The target is a helix-turn-helix transcriptional regulator from Nocardiaceae.

Target sequence: MSRPVRSAVQYLERNAGTRPTLTGAAAEAHLSPSRLTHLFTQEVGIPFRRYGLWVRLRAVAEHVAAGSDLTRAAVAAGFSDSAHLSRVFKRNFGLTPSALLGMTVDSDAWPTGGPTGADPA

Starting binder: PWSENYAEILERIAGYLSGIIPSPEAREQFLRMVRRMAEALAEAEEENEDEEDEDEDFLARLITIYIFLVKNGGISLEAVISAFKLVLLQ

In silico complex, binder last:
Amino acid sequence: MSRPVRSAVQYLERNAGTRPTLTGAAAEAHLSPSRLTHLFTQEVGIPFRRYGLWVRLRAVAEHVAAGSDLTRAAVAAGFSDSAHLSRVFKRNFGLTPSALLGMTVDSDAWPTGGPTGADPA
Amino acid sequence: PWSENYAEILERIAGYLSGIIPSPEAREQFLRMVRRMAEALAEAEEENEDEEDEDEDFLARLITIYIFLVKNGGISLEAVISAFKLVLLQ
């Protein structure tokens, strides 16, 4: 793996919770965004965007495993403010947010055998 | 060139994970949830949204699947994350 691509992988892993960008990774690698995208796919075998999504998702998993609630886990994936988070979850929770998931009945609710097993809403 | 859009990636995740969900009820609920998510992604593609919004929406749906399966699906955190890794990194 070339030095620029290694730099881009490290940039993504370092910045999972701070919304890593192609522009930021390219700047650190001293490449244009287009050149980095092409080289990354060639050497890593998957697109920069998709690897970035994986890294952010892994950060969420680590925070949930450590006992973080959904809000903290979402911040770990780079959702930077509550208005943005609410918009994204409203789009997704339009399907079946609280009854099916049991995860946002109360933002302070914990999975210690109490609130999620009770009356979720 | 991409062989898959986000709705197709969700369907692959659903196929893999549904096979390892122990509870038939949780499996059915999971498949129903993913089907609705795939429909919503298809509708969003017609709305001419920014690529960043598509990424954020897709990530939020993966987070939702992850939390549902850990809390209700009877499978471990590690199994869900391994499935996401397998699908996303192929």

Every structure here is modelled, and every effect on binding comes from a computed interface score rather than an experiment.

What does I81Y do? The binder's Ile81, in helix 4, rests against the target's Trp54 and Ala61.

Result: The swap is predicted to be harmless, with no real gain, and the starting design remains the running best. Tyrosine keeps both contacts and reaches the target's Arg58 as the binder shifts. There seems to be room for a ring, but no reward for it.

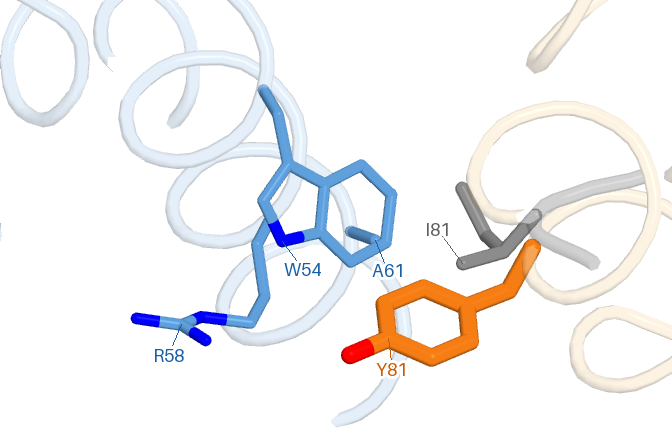
I81Y beside the target's Trp54, Arg58 and Ala61, with the old side chain gray, the new one orange and target residues blue. Throughout, dashed lines are the polar contacts of just the one model drawn; the text counts only contacts that most of the models share.

How does Q29I fare? Gln29, in the binder's helix 2, has no lasting contact with the target.

Result: This design is superior by the score and becomes the running best. Isoleucine settles against the target's Val105 and Trp110, and the binder repositions so that more of helix 2 meets target residues Pro111 and Thr112. A nonpolar side chain probably suits this greasy loop better than an amide does.

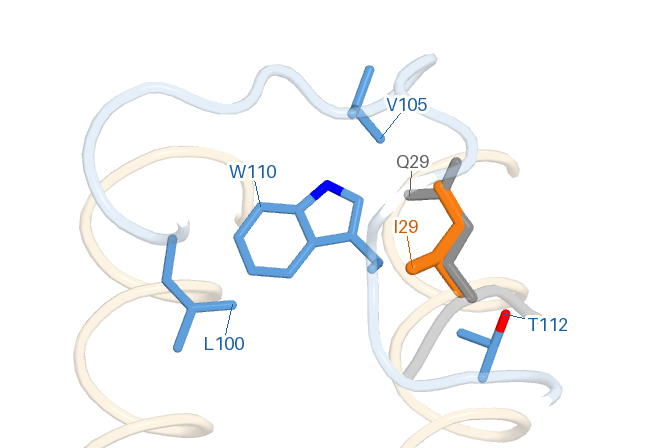
Q29I with the target's Leu100, Val105, Trp110 and Thr112.

What about L77H? The binder's Leu77, in helix 4, lies against the target's Ala65.

Result: Histidine is expected to enhance affinity and is carried forward. It touches the target's Ala61 as well as Ala65, perhaps because a flat ring lies well over small side chains. Elsewhere, the binder's Asp53 and Glu56 gain salt bridges to the target's Arg91, and its Glu54 to Arg49, so the benefit may be partly indirect.

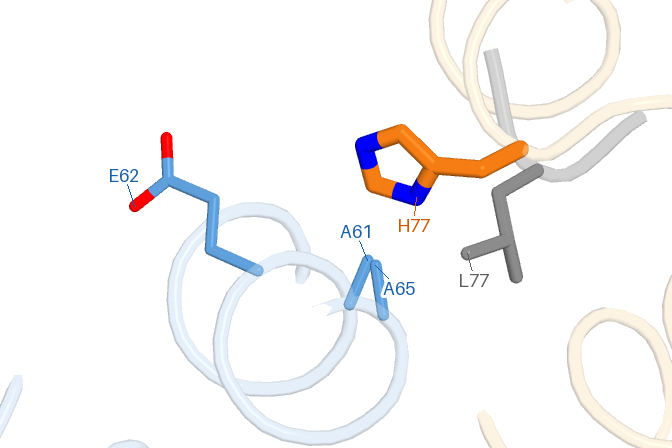
L77H with the target's Ala61, Glu62 and Ala65.

What happens with I81M? The binder's Ile81 still sits on the target's Trp54 and Ala61.

Result: The score is essentially unmoved, so isoleucine stays. Methionine extends to the target's Leu57 and Arg58, while the binder's Phe68 loses the target's Val105. As with tyrosine, a longer reach from this position appears to add little.

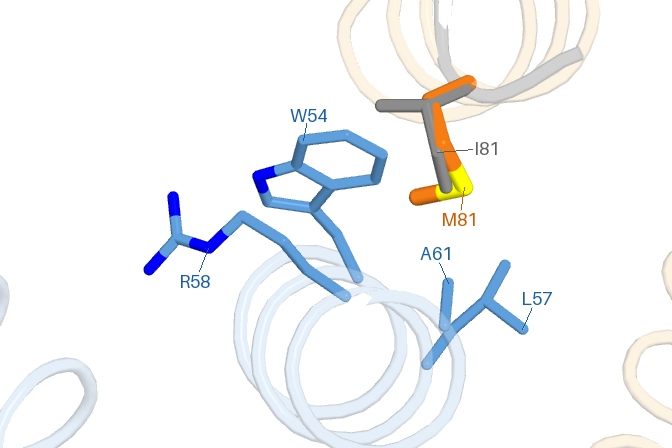
I81M with the target's Trp54, Leu57, Arg58 and Ala61.

How do I29F, F84A and K85E work together? The binder's Ile29 touches the target's Val105 and Trp110, its Phe84 touches Leu57, and its Lys85 touches Trp54.

Result: The trio is predicted to be harmful and is dropped. Phe29 keeps only the target's Trp110, Ala84 merely grazes Trp54, and Glu85 still lies on Trp54. Lost nonpolar packing is a plausible cause, though this design cannot separate the swaps.

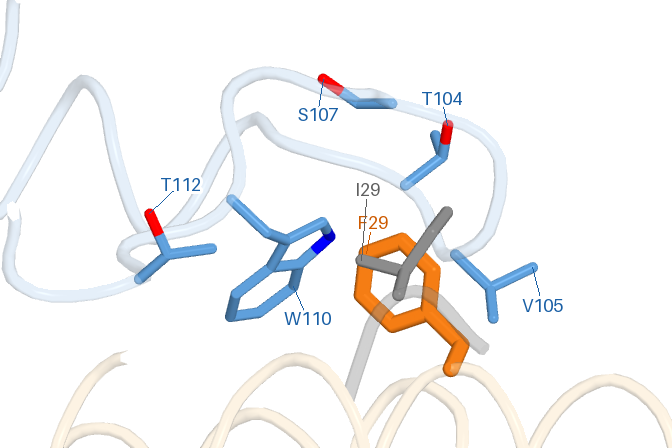
I29F with the target's Val105, Trp110 and Thr112.

What comes of I9L? Ile9, in the binder's helix 1, leans on the target's Arg50.

Result: Leucine is predicted to be helpful and joins the running best. It touches the same arginine, which now also forms a salt bridge with the binder's Glu4 and a hydrogen bond with the backbone of the binder's Leu88. The binder's Thr64 loses the target's Trp110. Leucine's shape may let Arg50 sit better among these partners.

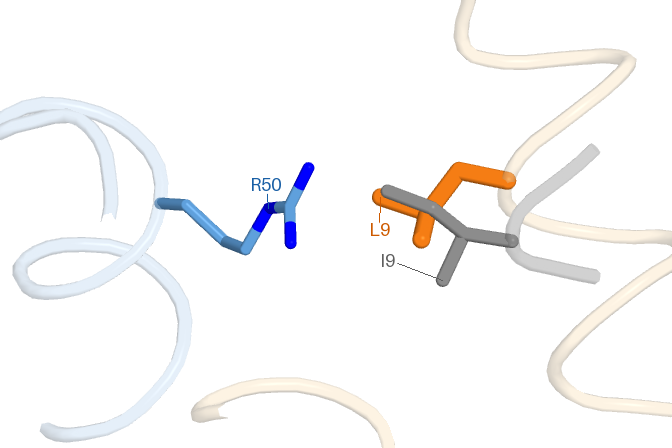
I9L beside the target's Arg50.

What is the effect of I29E? In the running best, the binder's Ile29 rests on the target's Val105.

Result: Glutamate is expected to reduce affinity, and Ile29 stays. The new side chain lies against the target's Trp110 and Thr112, the binder shifts, and its Arg32, Met33 and Arg36 lose their contacts along that loop. A charge is probably a poor match for this largely nonpolar patch.

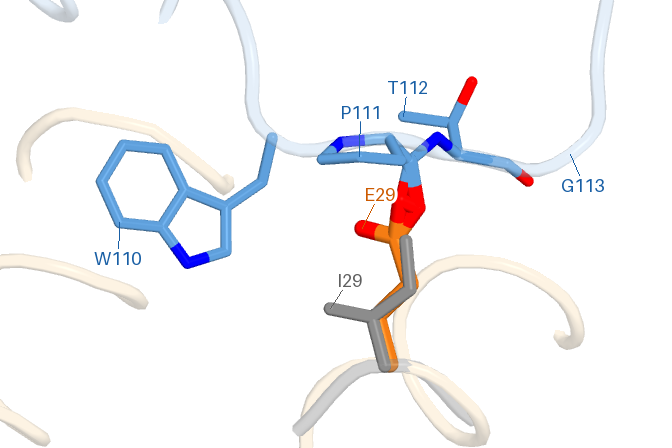
I29E near the target's Trp110, Pro111, Thr112 and Gly113, with the old binder laid onto the new pose.

Where does R36V lead? Arg36, further along the binder's helix 2, touches the target's Gly113.

Result: By the score, this design is inferior, so arginine is kept. Valine touches the target's Thr112 instead. The contacts say little about why, although a long, flexible side chain may follow this glycine-rich stretch more easily, and valine is a poorer helix former.

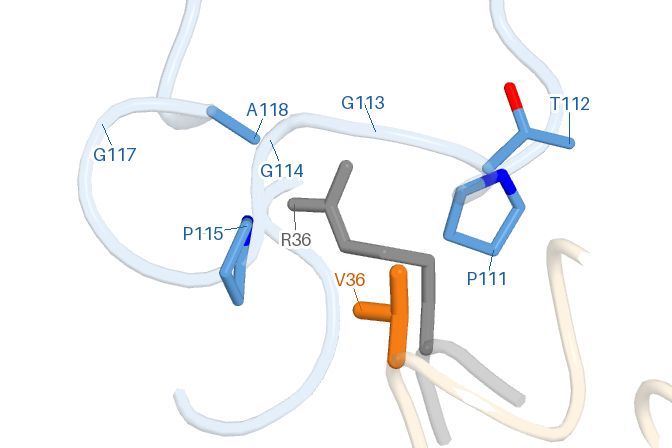
R36V with the target's Pro111, Thr112, Gly113 and Gly114.

What do A26L, G73P and I81M do as a set? The binder's Ala26, in helix 2, brushes the target's Val105. Its Gly73, in a loop, has no stable contact, and its Ile81 meets the target's Trp54 and Ala61.

Result: Together they are predicted to be harmful, and none is adopted here. Leu26 and Pro73 find no steady partner, while Met81 again adds the target's Leu57 and Arg58. Helix 2 loses contacts with the target's Val105, Pro111 and Thr112. Since I81M alone was neutral earlier, suspicion leans toward the other swaps or the combination.

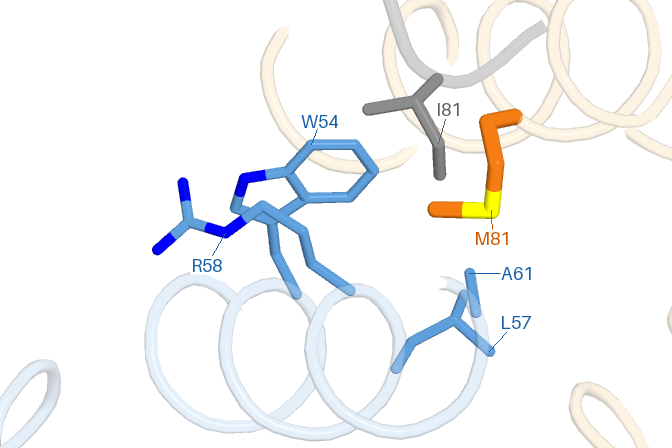
I81M, one swap of this set, with the target's Trp54, Leu57, Arg58 and Ala61.

How does I29V compare? The binder's Ile29 sits against the target's Val105.

Result: The swap is predicted to be harmless but no improvement, leaving the running best unchanged. Valine holds the same contact. With glutamine and glutamate both scoring below isoleucine, this suggests that a branched nonpolar side chain matters more here than its exact length.

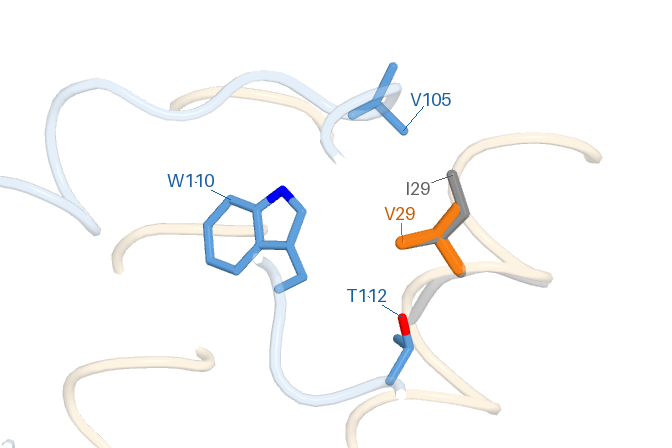
I29V with the target's Val105, Trp110 and Thr112.

What follows from R32S, A60G and L88F? The binder's Arg32 touches the target's Thr112, and its Ala60, in helix 3, touches Phe89 and Phe93. Its Leu88 rests on the target's Trp54 and makes a backbone hydrogen bond to Arg50.

Result: This design is far inferior by the score and is set aside. Ser32 only skims the target's Thr112, and Gly60 only skims Leu85, Val88 and Phe89. Phe88 lies against the target's Arg50, Leu53 and Trp54 but lacks the hydrogen bond. Glycine could both loosen the packing and destabilize its helix, though no single swap can be blamed.

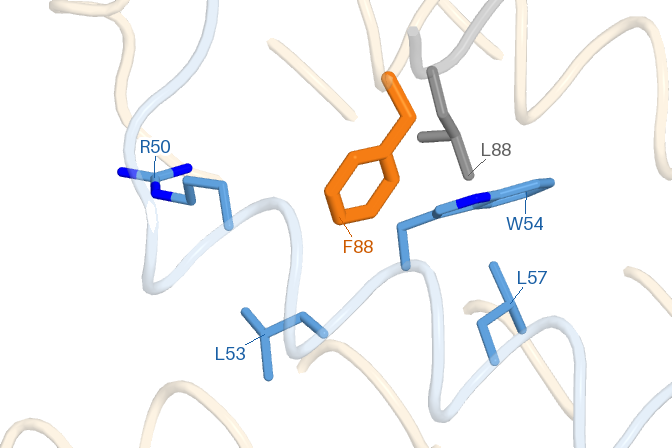
L88F with the target's Arg50, Leu53, Trp54 and Leu57.

What does I63L change? Ile63, in the binder's helix 3, fits against the target's Val60 and Phe89.

Result: Affinity is expected to fall, so isoleucine remains. Leucine touches the same residues, and the contacts do not explain the drop. The site may be sensitive to where the side chain branches.

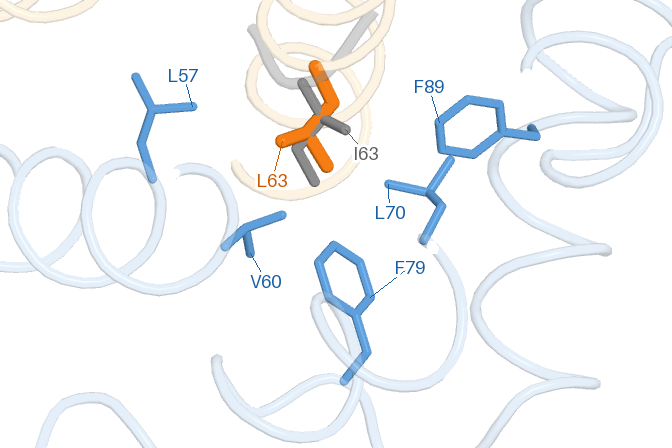
I63L with the target's Leu57, Val60, Leu70, Phe79 and Phe89.

How does the binder take E54G, R61A and L88W? Its Glu54 forms a salt bridge with the target's Arg49, and its Arg61 hydrogen-bonds to Asn92 and touches Phe93. Its Leu88 meets the target's Trp54 and, through the backbone, Arg50.

Result: The combination is predicted to be harmful and is not kept. Gly54 has no steady contact, and Ala61 retains only the target's Phe93. Trp88 touches the target's Leu53 and Trp54 and hydrogen-bonds to the backbone of Arg50. The lost polar links may outweigh anything the larger ring offers, but their effects are not isolated.

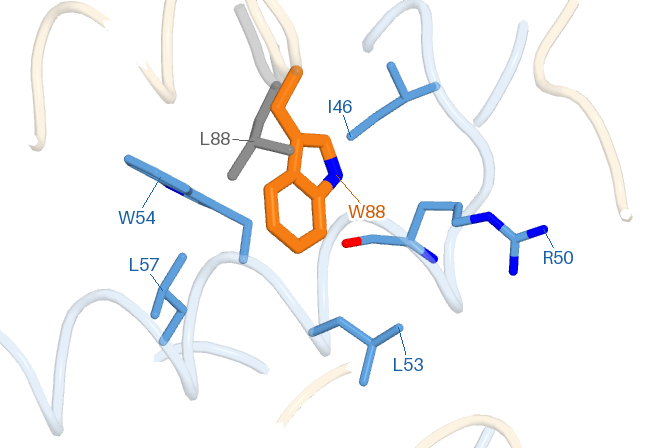
L88W with the target's Arg50, Leu53, Trp54 and Leu57.

What does F84A do on its own? Phe84, in the binder's helix 4, presses against the target's Leu57.

Result: The swap is expected to reduce affinity sharply, and Phe84 stays. Alanine scarcely reaches the target's Trp54 and Leu57, and salt bridges to the target's Arg50 and Arg56 disappear. Removing the ring probably leaves a gap in the hydrophobic center of the interface, which may also have hurt the earlier trio containing this swap.

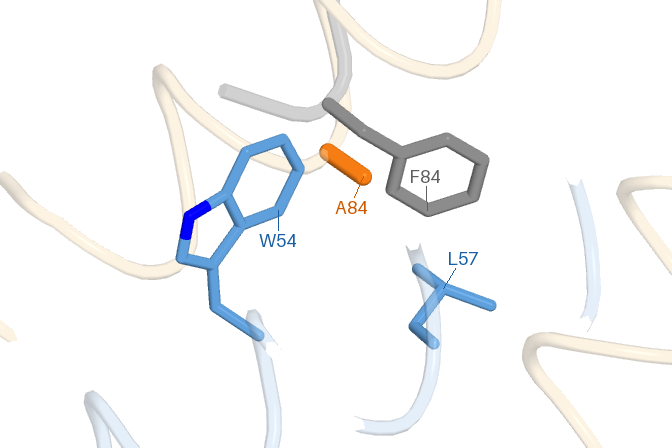
F84A with the target's Trp54 and Leu57.

What about L9R, E51K and F68V? The binder's Leu9 touches the target's Arg50, and its Phe68 touches Trp110. Its Glu51 lies against the target's Arg49, making a salt bridge and a backbone hydrogen bond.

Result: The set is predicted to be very harmful and is discarded. Arg9 puts positive charge beside the target's Arg50, Lys51 keeps the backbone bond but loses the salt bridge, and Val68 touches the target's Leu100 and Trp110. The binder also shifts. Repulsion from the target's arginines is a likely contributor, although the smaller residue at 68 could matter too.

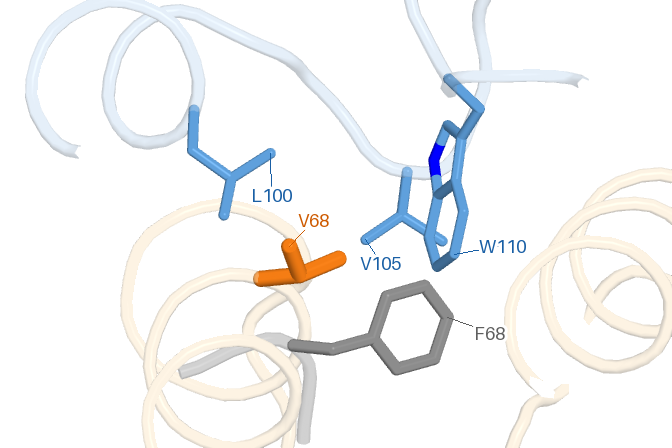
F68V with the target's Leu100, Val105 and Trp110.

How do N72V, G73P and L89V fare? The binder's loop residue Asn72 touches the target's Val105 and hydrogen-bonds to its backbone, while neighboring Gly73 has no steady partner. The binder's Leu89 meets the target's Ile46, Tyr51 and Trp54.

Result: This design is superior by the score, and all three swaps enter the running best. Val72 stays on the target's Val105 without the hydrogen bond, Pro73 makes no lasting contact, and Val89 keeps the target's Ile46 and Trp54. The binder's Lys71 gains a hydrogen bond to the backbone of the target's Met103, and its Thr64 regains Trp110. A stiffer loop might help, but G73P also appeared in a losing design, and the credit cannot be divided.

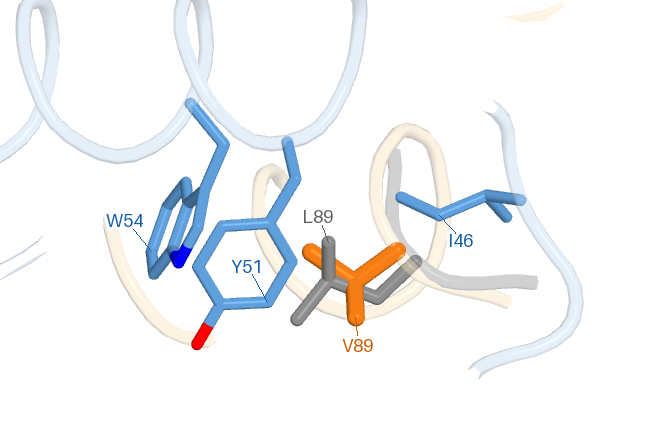
L89V with the target's Ile46, Tyr51 and Trp54.

What happens with K85M? Lys85, in the binder's helix 4, lies along the target's Trp54.

Result: A large loss of affinity is expected, so lysine is retained. Methionine still touches Trp54, but the binder shifts, losing a salt bridge to the target's Arg50 and helix 2 contacts with the target's Trp110 and Thr112. Lysine's charge may favor the aromatic ring or steady the pose, though the local contact does not explain the loss.

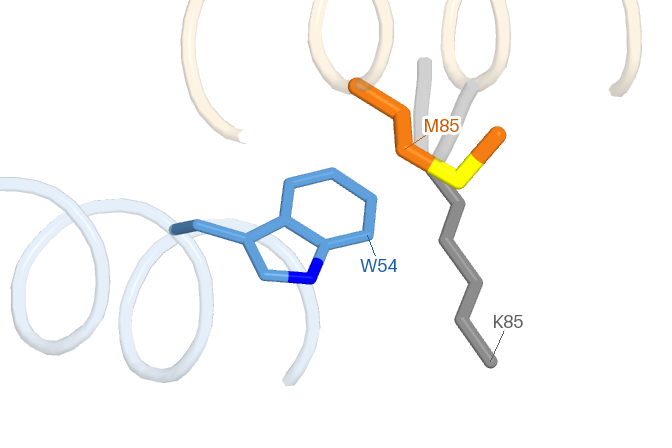
K85M beside the target's Trp54.

The overall best design carries I9L, Q29I, N72V, G73P, L77H and L89V. It is far superior to the start by the score, and its interface is predicted with confidence.

Final binder: PWSENYAELLERIAGYLSGIIPSPEAREIFLRMVRRMAEALAEAEEENEDEEDEDEDFLARLITIYIFLVKVPGISHEAVISAFKLVLVQ

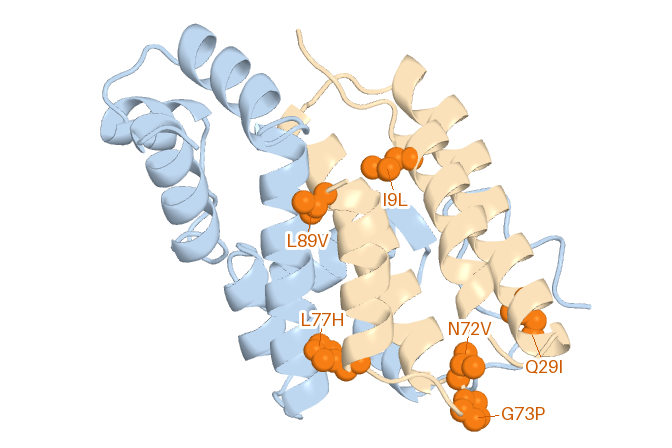
The whole final complex, with the target pale blue, the binder pale orange and the side chains that differ from the start as orange spheres.

The predictions favor a hydrophobic center built from binder helices 3 and 4. It needs the bulk of Phe84 against the target's Trp54 and Leu57, and isoleucine over leucine at 63 against the target's Val60 and Phe89. Binder position 81 tolerates isoleucine, methionine or tyrosine, while 85 prefers lysine to methionine and 77 prefers histidine to leucine.

Along the target's loop from Val105 to Thr112, the models favor isoleucine or valine at binder position 29 and arginine over valine at 36, with the binder's Thr64, Phe68, Lys71 and Val72 adding contact. Around the center, the binder's acidic Glu4, Asp53, Glu54, Asp55, Glu56 and Asp57 pair with the target's arginines, notably Arg49, Arg50 and Arg91, and leucine is preferred to isoleucine at binder position 9.

The clearest swaps to avoid are alanine at binder position 84, methionine at 85 and glutamate at 29. Adding positive charge near the target's Arg49 and Arg50, or glycine in the binder's helix 3, also looks unfavorable, though that evidence comes only from combined swaps.